# Side-chain swaps in an antibody Fv against a bAvd-like protein

The target, a bAvd-like domain-containing protein from the Parcubacteria group: MINDPNKLSGQFSIDIPIFKKTYDFMREFYIFELDFPKKDRYTLGQRCEFYIVDILEGIMMAAQTEKSRKLQILEGVSNKLDLLKVFIRLSADLKILSDKRYVVCQNHLQEIGRMLGGWIRSVRE

The starting antibody Fv: VH: EVQLVQSGAEVKKPGESLKISCKGSGYDFTRRKLGWVRQMPGKGLEWMGLISPSWNFIEYSPSFQGQVTISADKSITTAYLQWSSLKASDTAMYYCARIGFLFHPYLDSWGQGTLVTVSS VL: DIVMTQTPLSSPVTLGQPASISCRSSQSLVRFEIFTQLSWLQQRPGQPPRLLIYEASKRYSGVPDRFSGSGAGTDFTLKISRVEAEDVGVYYCMQGKKLPYTFGGGTKVEIK

Here is the predicted structure of the unmutated complex.
Amino acid sequence: MINDPNKLSGQFSIDIPIFKKTYDFMREFYIFELDFPKKDRYTLGQRCEFYIVDILEGIMMAAQTEKSRKLQILEGVSNKLDLLKVFIRLSADLKILSDKRYVVCQNHLQEIGRMLGGWIRSVRE
Amino acid sequence: EVQLVQSGAEVKKPGESLKISCKGSGYDFTRRKLGWVRQMPGKGLEWMGLISPSWNFIEYSPSFQGQVTISADKSITTAYLQWSSLKASDTAMYYCARIGFLFHPYLDSWGQGTLVTVSS
Amino acid sequence: DIVMTQTPLSSPVTLGQPASISCRSSQSLVRFEIFTQLSWLQQRPGQPPRLLIYEASKRYSGVPDRFSGSGAGTDFTLKISRVEAEDVGVYYCMQGKKLPYTFGGGTKVEIK
């Protein structure tokens, strides 16, 4: 008999931890965005905000949706997360985010990505 | 100003097809979900399903799965509810309603309703 | 499906007196540990529904303060502190926790 903690964790309400982590990232990004130059706030910053909101919406939709439709939504969330990572990296490359704040963002996004990957695997099983 | 404007009343016979519409204005149509609600004469409200234009996502209540088709055309900010073959039991008022933003799935704006009468 | 049970079916009230409507869900309406996904709708005669209360207790924009919502978990109440003639209609609770969304059976408020 195999006792697999990862299978047990995959049967909890994984939507709660990933939602909370993404919500916390949105609050922190909003704070960082206050230090963006005004033009970048309404362009690059706003784009990032849209992706974060889309990711939150996708998490909420997946939590409400039957299994047969859940995977499509979660894969869409994954694509938006990848795009968000690109724009966060661009923000650092353009020196709009400090290197320190970029590392903070990167750590959040990697954790959200691990949780999302786990959720996708649990839906496929 | 948010508005949901529905197509006019319909009188149909059993077996006929029908497509009714709901045009949204005053907000970003693609960023909000839109739901359909049925109210049979003298009865309460029934959830039919929703569409998220930005996610190309459609949910149907089990009672309506296979009975209707929900769709949207983003270019004209219009959602549709469609029957391929109407039944007399489809006689009802049909509302579209905008679903609340993000954390608040509530119906914050309603169309005026489309009365559908199906009689032989 | 989450079953929403609404009582009373009919609430005749004297003008100026309070009204109270109950709604019970078959399971908790709390999502993400912090949101209560319950709303109240009003449908005046011959009109589409309109939103009164969201997140169990928050008044929607333009809703008079004589309307209040309360409750948590599975038991919810809509109160009208002083019923006016324009409050005649049918009131519905609605859950937004799980698809399909579901409504209570409705409570008819009428003067008299």
């Amino acid at each position: 008999m195999i006792n697999d903690p990862n299978k047990l964790s995959g049967q909890f309400s994984i939507d709660i931890p990933i939602f909370k982590k993404t919500y916390d990232f949105m609050r922190e990004f909003y704070i960082f965005e206050l230090d963006f130059p005004k033009k970048d706030r309404y362009t690059l910053g706003q784009r990032c905000e849209f992706y974060i909101v889309d990711i939150l919406e996708g998490i909420m939709m997946a939590a409400q949706t039957e299994k047969s439709r859940k995977l499509q939504i979660l894969e869409g969330v994954s694509n938006k997360l990848d795009l968000l990572k690109v724009f966060i990296r661009l923000s650092a490359d353009l020196k709009i985010l400090s290197d320190k704040r970029y590392v903070v963002c990167q750590n959040h996004l990697q954790e959200i990505g691990r949780m999302l990957g786990g959720w996708i695997r649990s839906v496929r099983e | 100003e948010v508005q949901l404007v529905q197509s006019g009343a319909e009188v149909k016979k059993p077996g006929e097809s029908l497509k009714i519409s709901c045009k949204g204005s005053g907000y970003d149509f693609t960023r909000r979900k839109l739901g359909w609600v049925r109210q049979m004469p003298g009865k309460g409200l029934e959830w039919m399903g929703l569409i998220s234009p930005s996610w190309n996502f459609i949910e149907y209540s089990p009672s309506f799965q296979g009975q209707v088709t929900i769709s949207a055309d983003k270019s004209i900010t219009t959602a549709y509810l469609q029957w391929s073959s109407l039944k007399a039991s489809d006689t009802a008022m049909y509302y579209c309603a905008r679903i609340g933003f993000l954390f608040h799935p509530y119906l914050d704006s309603w169309g005026q309703g489309t009365l559908v009468t199906v009689s032989s | 499906d989450i079953v929403m049970t609404q009582t009373p079916l009919s609430s005749p009230v004297t003008l100026g007196q309070p009204a109270s409507i109950s709604c019970r869900s078959s399971q908790s309406l709390v999502r993400f540990e912090i949101f209560t996904q319950l709303s109240w709708l009003q449908q005046r005669p011959g009109q589409p529904p309109r939103l009164l209360i969201y997140e169990a207790s928050k008044r929607y924009s333009g809703v008079p303060d004589r309307f209040s919502g309360s409750g948590a978990g599975t038991d919810f109440t809509l109160k009208i502190s002083r019923v006016e003639a324009e409050d005649v209609g049918v009131y519905y609770c609605m859950q937004g926790k799980k698809l399909p969304y579901t409504f209570g059976g409705g409570t008819k408020v009428e003067i008299k």

The site is largely helical, mixing hydrophobic target residues such as Phe19, Met60 and Met61 with polar ones such as Lys20, Asp54, Glu57 and Gln64. Binder residues carry the prefix HC (heavy chain) or LC (light chain); unprefixed residues are the target's. Numbering is sequential along each chain rather than by an antibody scheme.

All structures and binding effects here are computed predictions, not experimental findings. Each variant is made from and compared with the reference, the best design so far.

## HC Arg31→Asn

Problem: HC Arg31, in CDR-H1, forms a salt bridge with Asp54. Does asparagine leave binding better or worse?

Solution: Far worse, by prediction, so the reference stays. The variant cannot be placed reliably on the target. Short, neutral asparagine probably cannot replace the charge pairing.

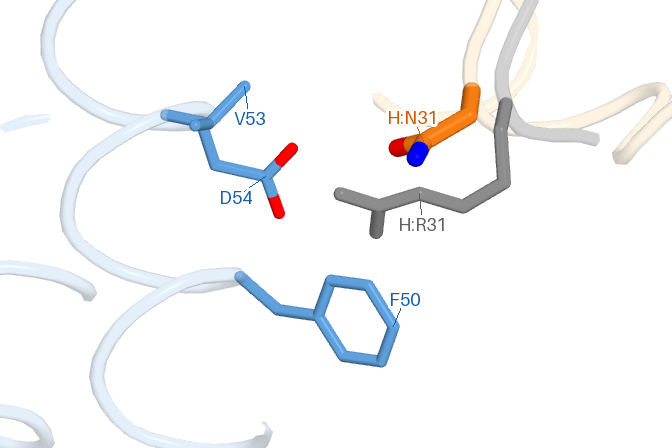
HC Arg31→Asn, with the old side chain gray, the new one orange, and target Phe50, Val53 and Asp54 blue. Dashes in these pictures mark polar contacts in a single prediction; a bond that most other predictions lack is treated as absent in the text.

## HC Leu102→Phe

Problem: HC Leu102, in CDR-H3, rests against Leu56 and Glu57. Is binding impaired by phenylalanine?

Solution: Yes, predicted binding is impaired, and the swap is dropped. The ring touches Val53 instead of either old partner, while LC Glu33 adds packing against Lys20. Leucine's shape seems to fit this spot better.

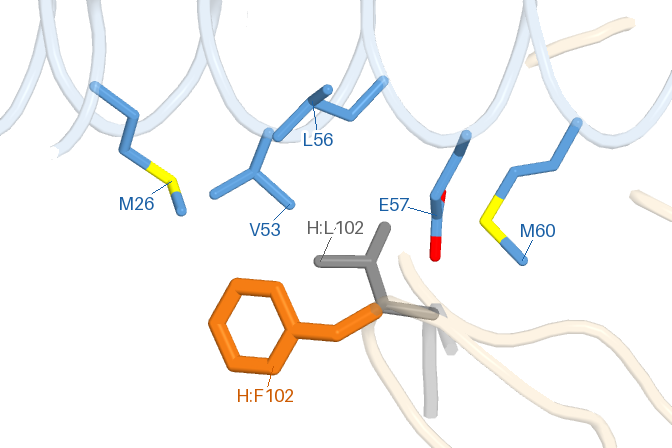
HC Leu102→Phe with target Val53, Leu56 and Glu57.

## HC Ile58→Arg

Problem: HC Ile58, in CDR-H2, only grazes Arg69. Does arginine improve affinity?

Solution: No, computed affinity is about steady, and the reference stands. Arginine also just brushes Arg69, suggesting that neither side chain contributes much.

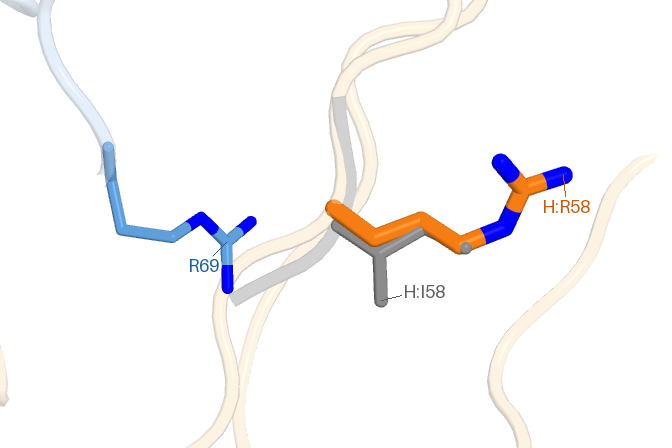
HC Ile58→Arg with target Arg69.

## HC Ser52→Asp + LC Tyr101→Phe

Problem: HC Ser52, in CDR-H2, lightly touches Met61, and LC Tyr101, in CDR-L3, hydrogen-bonds to Gln64. Consider aspartate and phenylalanine, respectively. Do they raise, lower or preserve binding?

Solution: They lower predicted binding sharply, and neither is kept. No trustworthy complex emerges. Phenylalanine lacks the hydrogen-bonding hydroxyl, and aspartate brings charge near a hydrophobic residue; either or both could be responsible.

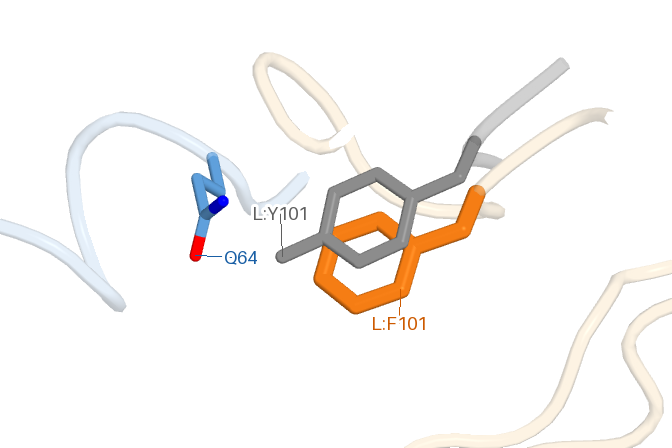
LC Tyr101→Phe with target Gln64.

## HC Phe103→Met

Problem: HC Phe103, in CDR-H3, lies against Phe19, Tyr23 and Met60. With methionine, does the Fv bind more or less avidly?

Solution: Apparently neither; modelled binding looks unchanged, so phenylalanine stays. Methionine keeps all three partners, suggesting that a ring is optional here. Elsewhere, HC Lys33 meets Met61 and HC Gln65 hydrogen-bonds to Arg69, without evident benefit.

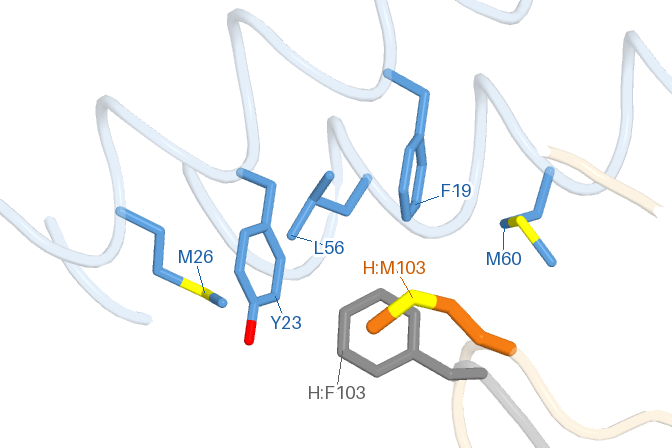
HC Phe103→Met with target Phe19, Tyr23 and Met60.

## HC Leu102→Ile + LC Phe35→Pro

Problem: HC Leu102 contacts Leu56 and Glu57, and LC Phe35, in CDR-L1, contacts Phe19. Do isoleucine and proline in their places leave binding better or worse?

Solution: Far worse in the model, and both are discarded. How this variant would sit is uncertain. Proline removes an aromatic contact and may distort the loop, while isoleucine branches closer to the backbone than leucine. Their effects cannot be separated.

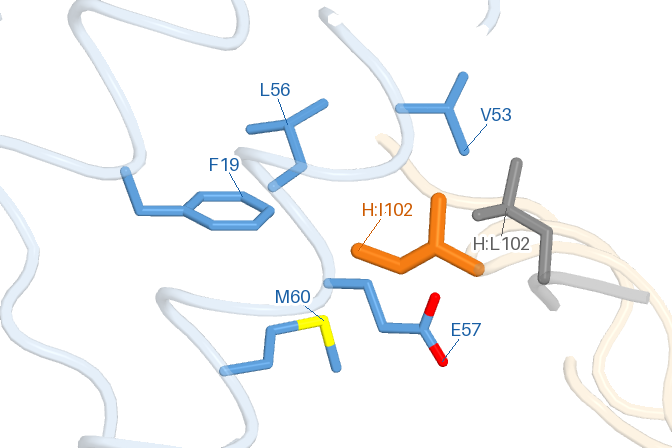
HC Leu102→Ile with target Leu56, Glu57 and Met60.

## LC Phe32→Tyr

Problem: LC Phe32, in CDR-L1, nestles among Asp15, Ile16, Phe19 and Met60. Is binding impaired by tyrosine?

Solution: No, predicted binding is preserved, and the reference is unchanged. Tyrosine keeps those contacts and hydrogen-bonds to Asp15, while other binder residues add packing against Phe50, Leu56 and Met60. The new bond may only repay the cost of stripping water from its partners.

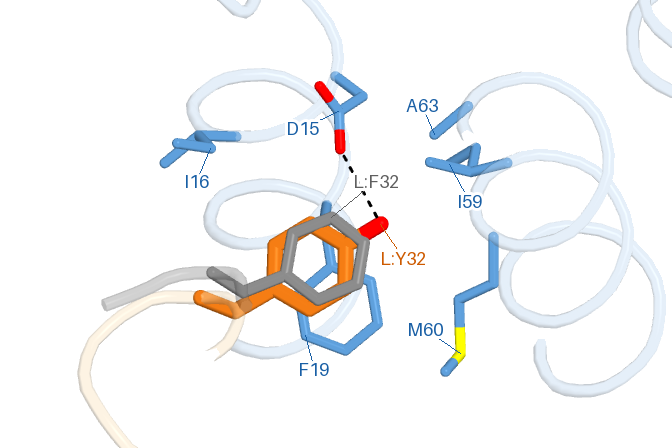
LC Phe32→Tyr with target Asp15, Ile16, Phe19 and Met60.

## HC Asn56→Ile

Problem: HC Asn56, in CDR-H2, makes glancing contact with Gln72. Does isoleucine improve affinity?

Solution: No, computed affinity drops, so asparagine stays. There is no dependable bound structure, and so faint a contact does not explain the loss. Asparagine may support a loop shape that isoleucine resists.

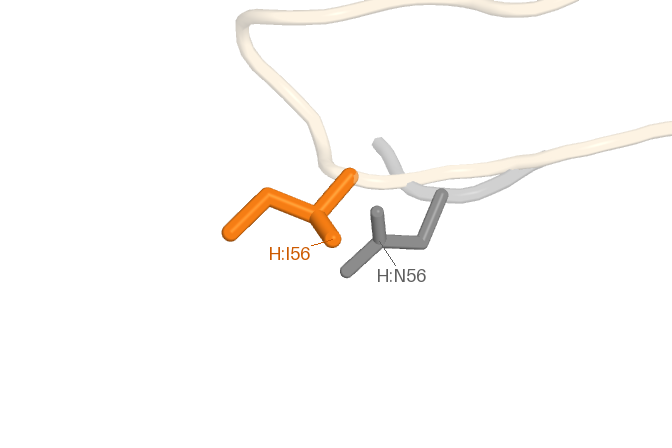
HC Asn56→Ile, with no target residue near enough to draw.

## LC Ile34→Met

Problem: LC Ile34, in CDR-L1, has no consistent target contact. Consider methionine. Does it raise, lower or preserve binding?

Solution: It raises predicted binding, and this variant becomes the reference. Methionine reaches Phe19 and Tyr23; HC Phe103 also gains packing against Leu56, and LC Glu33 against Lys20. The longer, flexible side chain probably covers aromatic surface beyond isoleucine's reach.

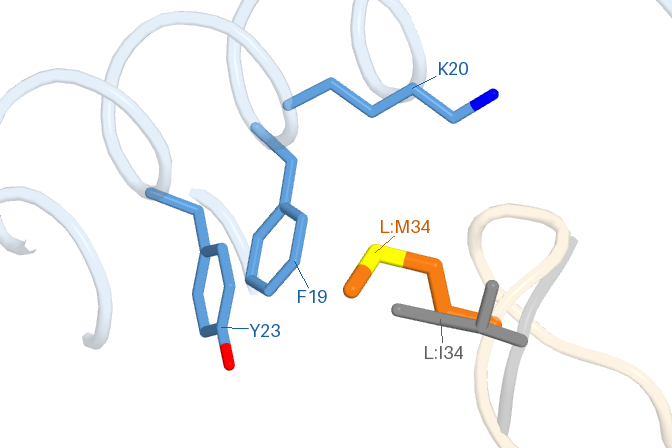
LC Ile34→Met with target Phe19, Lys20 and Tyr23.

## HC Phe57→Tyr + LC Phe35→Thr

Problem: HC Phe57, in CDR-H2, touches Met61, Thr65, Arg69 and Ile73, and LC Phe35 touches Phe19. With tyrosine and threonine, respectively, does the Fv bind more or less avidly?

Solution: Less avidly, the model suggests, and neither is kept. Tyrosine loses Thr65, and threonine loses Phe19. HC Trp55 also gives up its hydrogen bond to Glu57, and HC Phe103 leaves Leu56 and Met60. Both variants lacking LC Phe35 fare worse, hinting that its ring matters, but neither isolates it.

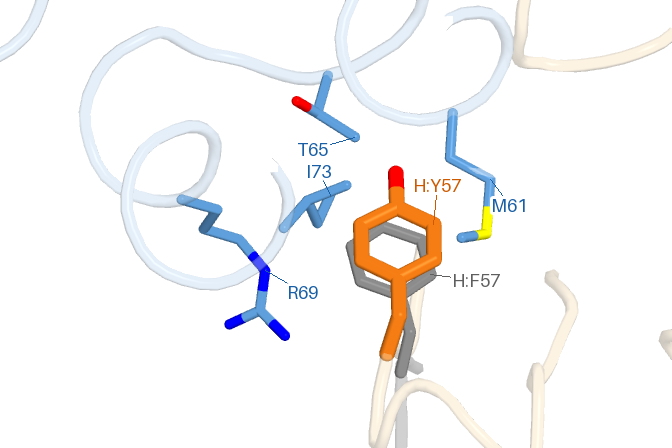
HC Phe57→Tyr with target Met61, Thr65, Arg69 and Ile73.

## HC Tyr106→Gly + LC Leu99→Tyr

Problem: HC Tyr106, in CDR-H3, makes no lasting target contact, while LC Leu99, in CDR-L3, leans on Gln64. Do glycine and tyrosine in their places leave binding better or worse?

Solution: Better, by prediction, and both join the reference. LC Tyr99 keeps the Gln64 packing and adds a hydrogen bond to it. HC Gly106 stays clear of the target, and HC Phe103 loses Leu56. The new bond plausibly helps, but glycine could also act through loop shape, so neither swap earns sole credit.

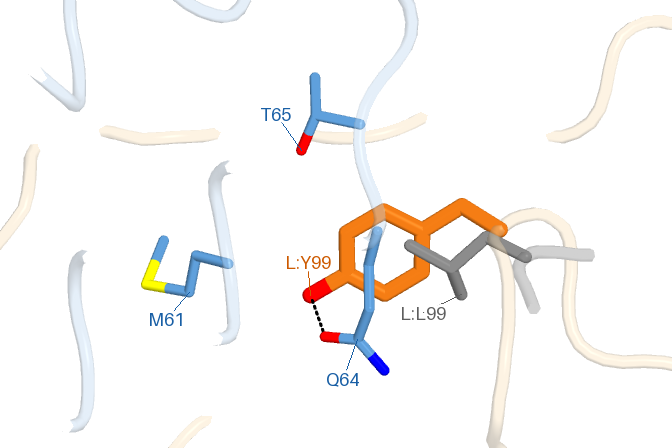
LC Leu99→Tyr with target Met61, Gln64 and Thr65.

## HC Trp55→Leu

Problem: HC Trp55, in CDR-H2, hydrogen-bonds to Glu57 and covers Gly58, Met61, Ile73, Gly76, Val77 and Lys80. Is binding impaired by leucine?

Solution: Yes, modelled binding is impaired, so tryptophan stays. Leucine touches only Asp54 and Glu57; HC Phe57 loses Thr65, and LC Met34 loses Phe19. New contacts from HC Arg31 and HC Lys33 do not compensate. The two target glycines likely leave a hollow that suits a broad, flat ring.

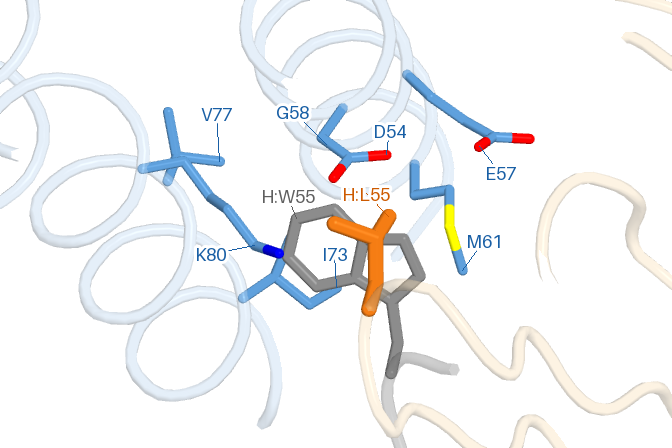
HC Trp55→Leu with target Asp54, Glu57, Gly58, Met61 and Ile73.

## LC Arg31→Gln

Problem: LC Arg31, in CDR-L1, lies against Met60 and Gln64 and hydrogen-bonds to the Met60 backbone. Does glutamine improve affinity?

Solution: Yes, predicted affinity improves, and the swap enters the reference. Glutamine still touches Met60 but hydrogen-bonds to Gln64 instead. LC Phe32 gains Ile59, LC Met34 gains Lys20, and LC Tyr99 gains Thr65 while losing its hydrogen bond to Gln64. CDR-H3 sheds contacts with Val53 and Met60. The smaller, neutral amide may let the light chain settle closer.

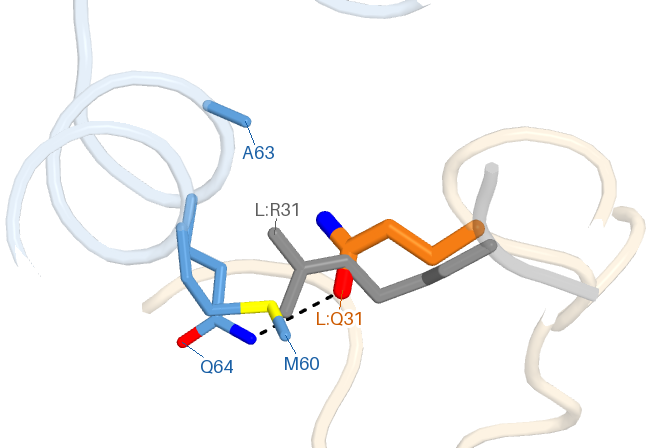
LC Arg31→Gln with target Met60, Ala63 and Gln64.

## HC Phe101→Tyr

Problem: HC Phe101, in CDR-H3, touches Val53. Consider tyrosine. Does it raise, lower or preserve binding?

Solution: It roughly preserves computed binding, and the reference stands. Tyrosine holds no regular contact, while HC Lys33 gains Met61. The Val53 contact may be minor, or its loss offset.

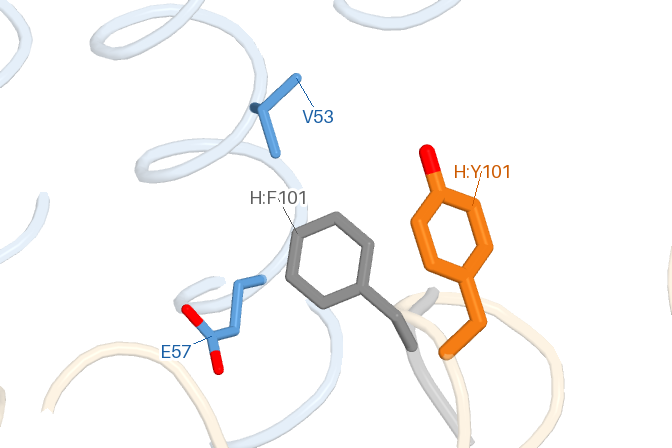
HC Phe101→Tyr with target Val53 and Glu57.

## What this target wants from a binder

The best design carries HC Tyr106→Gly + LC Arg31→Gln + LC Ile34→Met + LC Leu99→Tyr. Its predicted binding is far better than the starting Fv's, and its interface is modelled with confidence.

Its sequence: VH: EVQLVQSGAEVKKPGESLKISCKGSGYDFTRRKLGWVRQMPGKGLEWMGLISPSWNFIEYSPSFQGQVTISADKSITTAYLQWSSLKASDTAMYYCARIGFLFHPGLDSWGQGTLVTVSS VL: DIVMTQTPLSSPVTLGQPASISCRSSQSLVQFEMFTQLSWLQQRPGQPPRLLIYEASKRYSGVPDRFSGSGAGTDFTLKISRVEAEDVGVYYCMQGKKYPYTFGGGTKVEIK

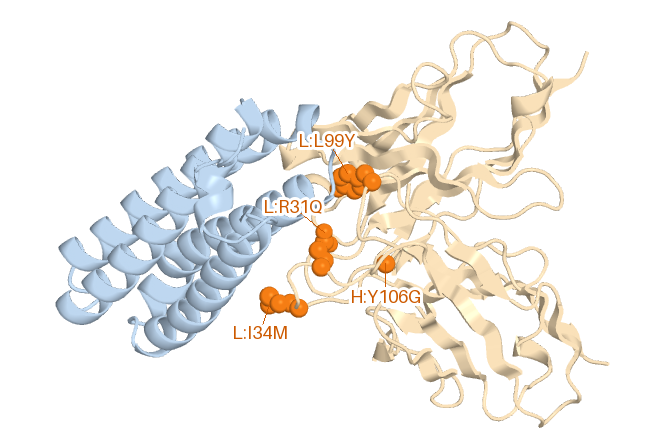
The final complex, with the target pale blue, the binder pale orange and the changed side chains as orange spheres.

On the heavy chain, the predictions favor HC Arg31 paired with Asp54, the broad ring of HC Trp55 over Gly58 and Gly76, and HC Leu102 against Leu56. HC Phe57 covers Met61 and Ile73, while HC position 103 accepts phenylalanine or methionine.

On the light chain, they favor hydrophobic cover around Phe19: an aromatic ring at LC position 32, the flexible LC Met34 and probably LC Phe35. They also favor neutral hydrogen-bond partners around Gln64, supplied in the final model by LC Gln31, LC Tyr101 and the backbones of LC Gly96 and LC Tyr99.

The predictions argue against losing the Asp54 salt bridge, shrinking HC Trp55, enlarging HC Leu102 to phenylalanine or replacing HC Asn56 with isoleucine. Adding charge at HC Ser52, altering HC Phe57 or LC Phe35, and removing the LC Tyr101 hydroxyl are also suspect, though that evidence comes only from paired swaps.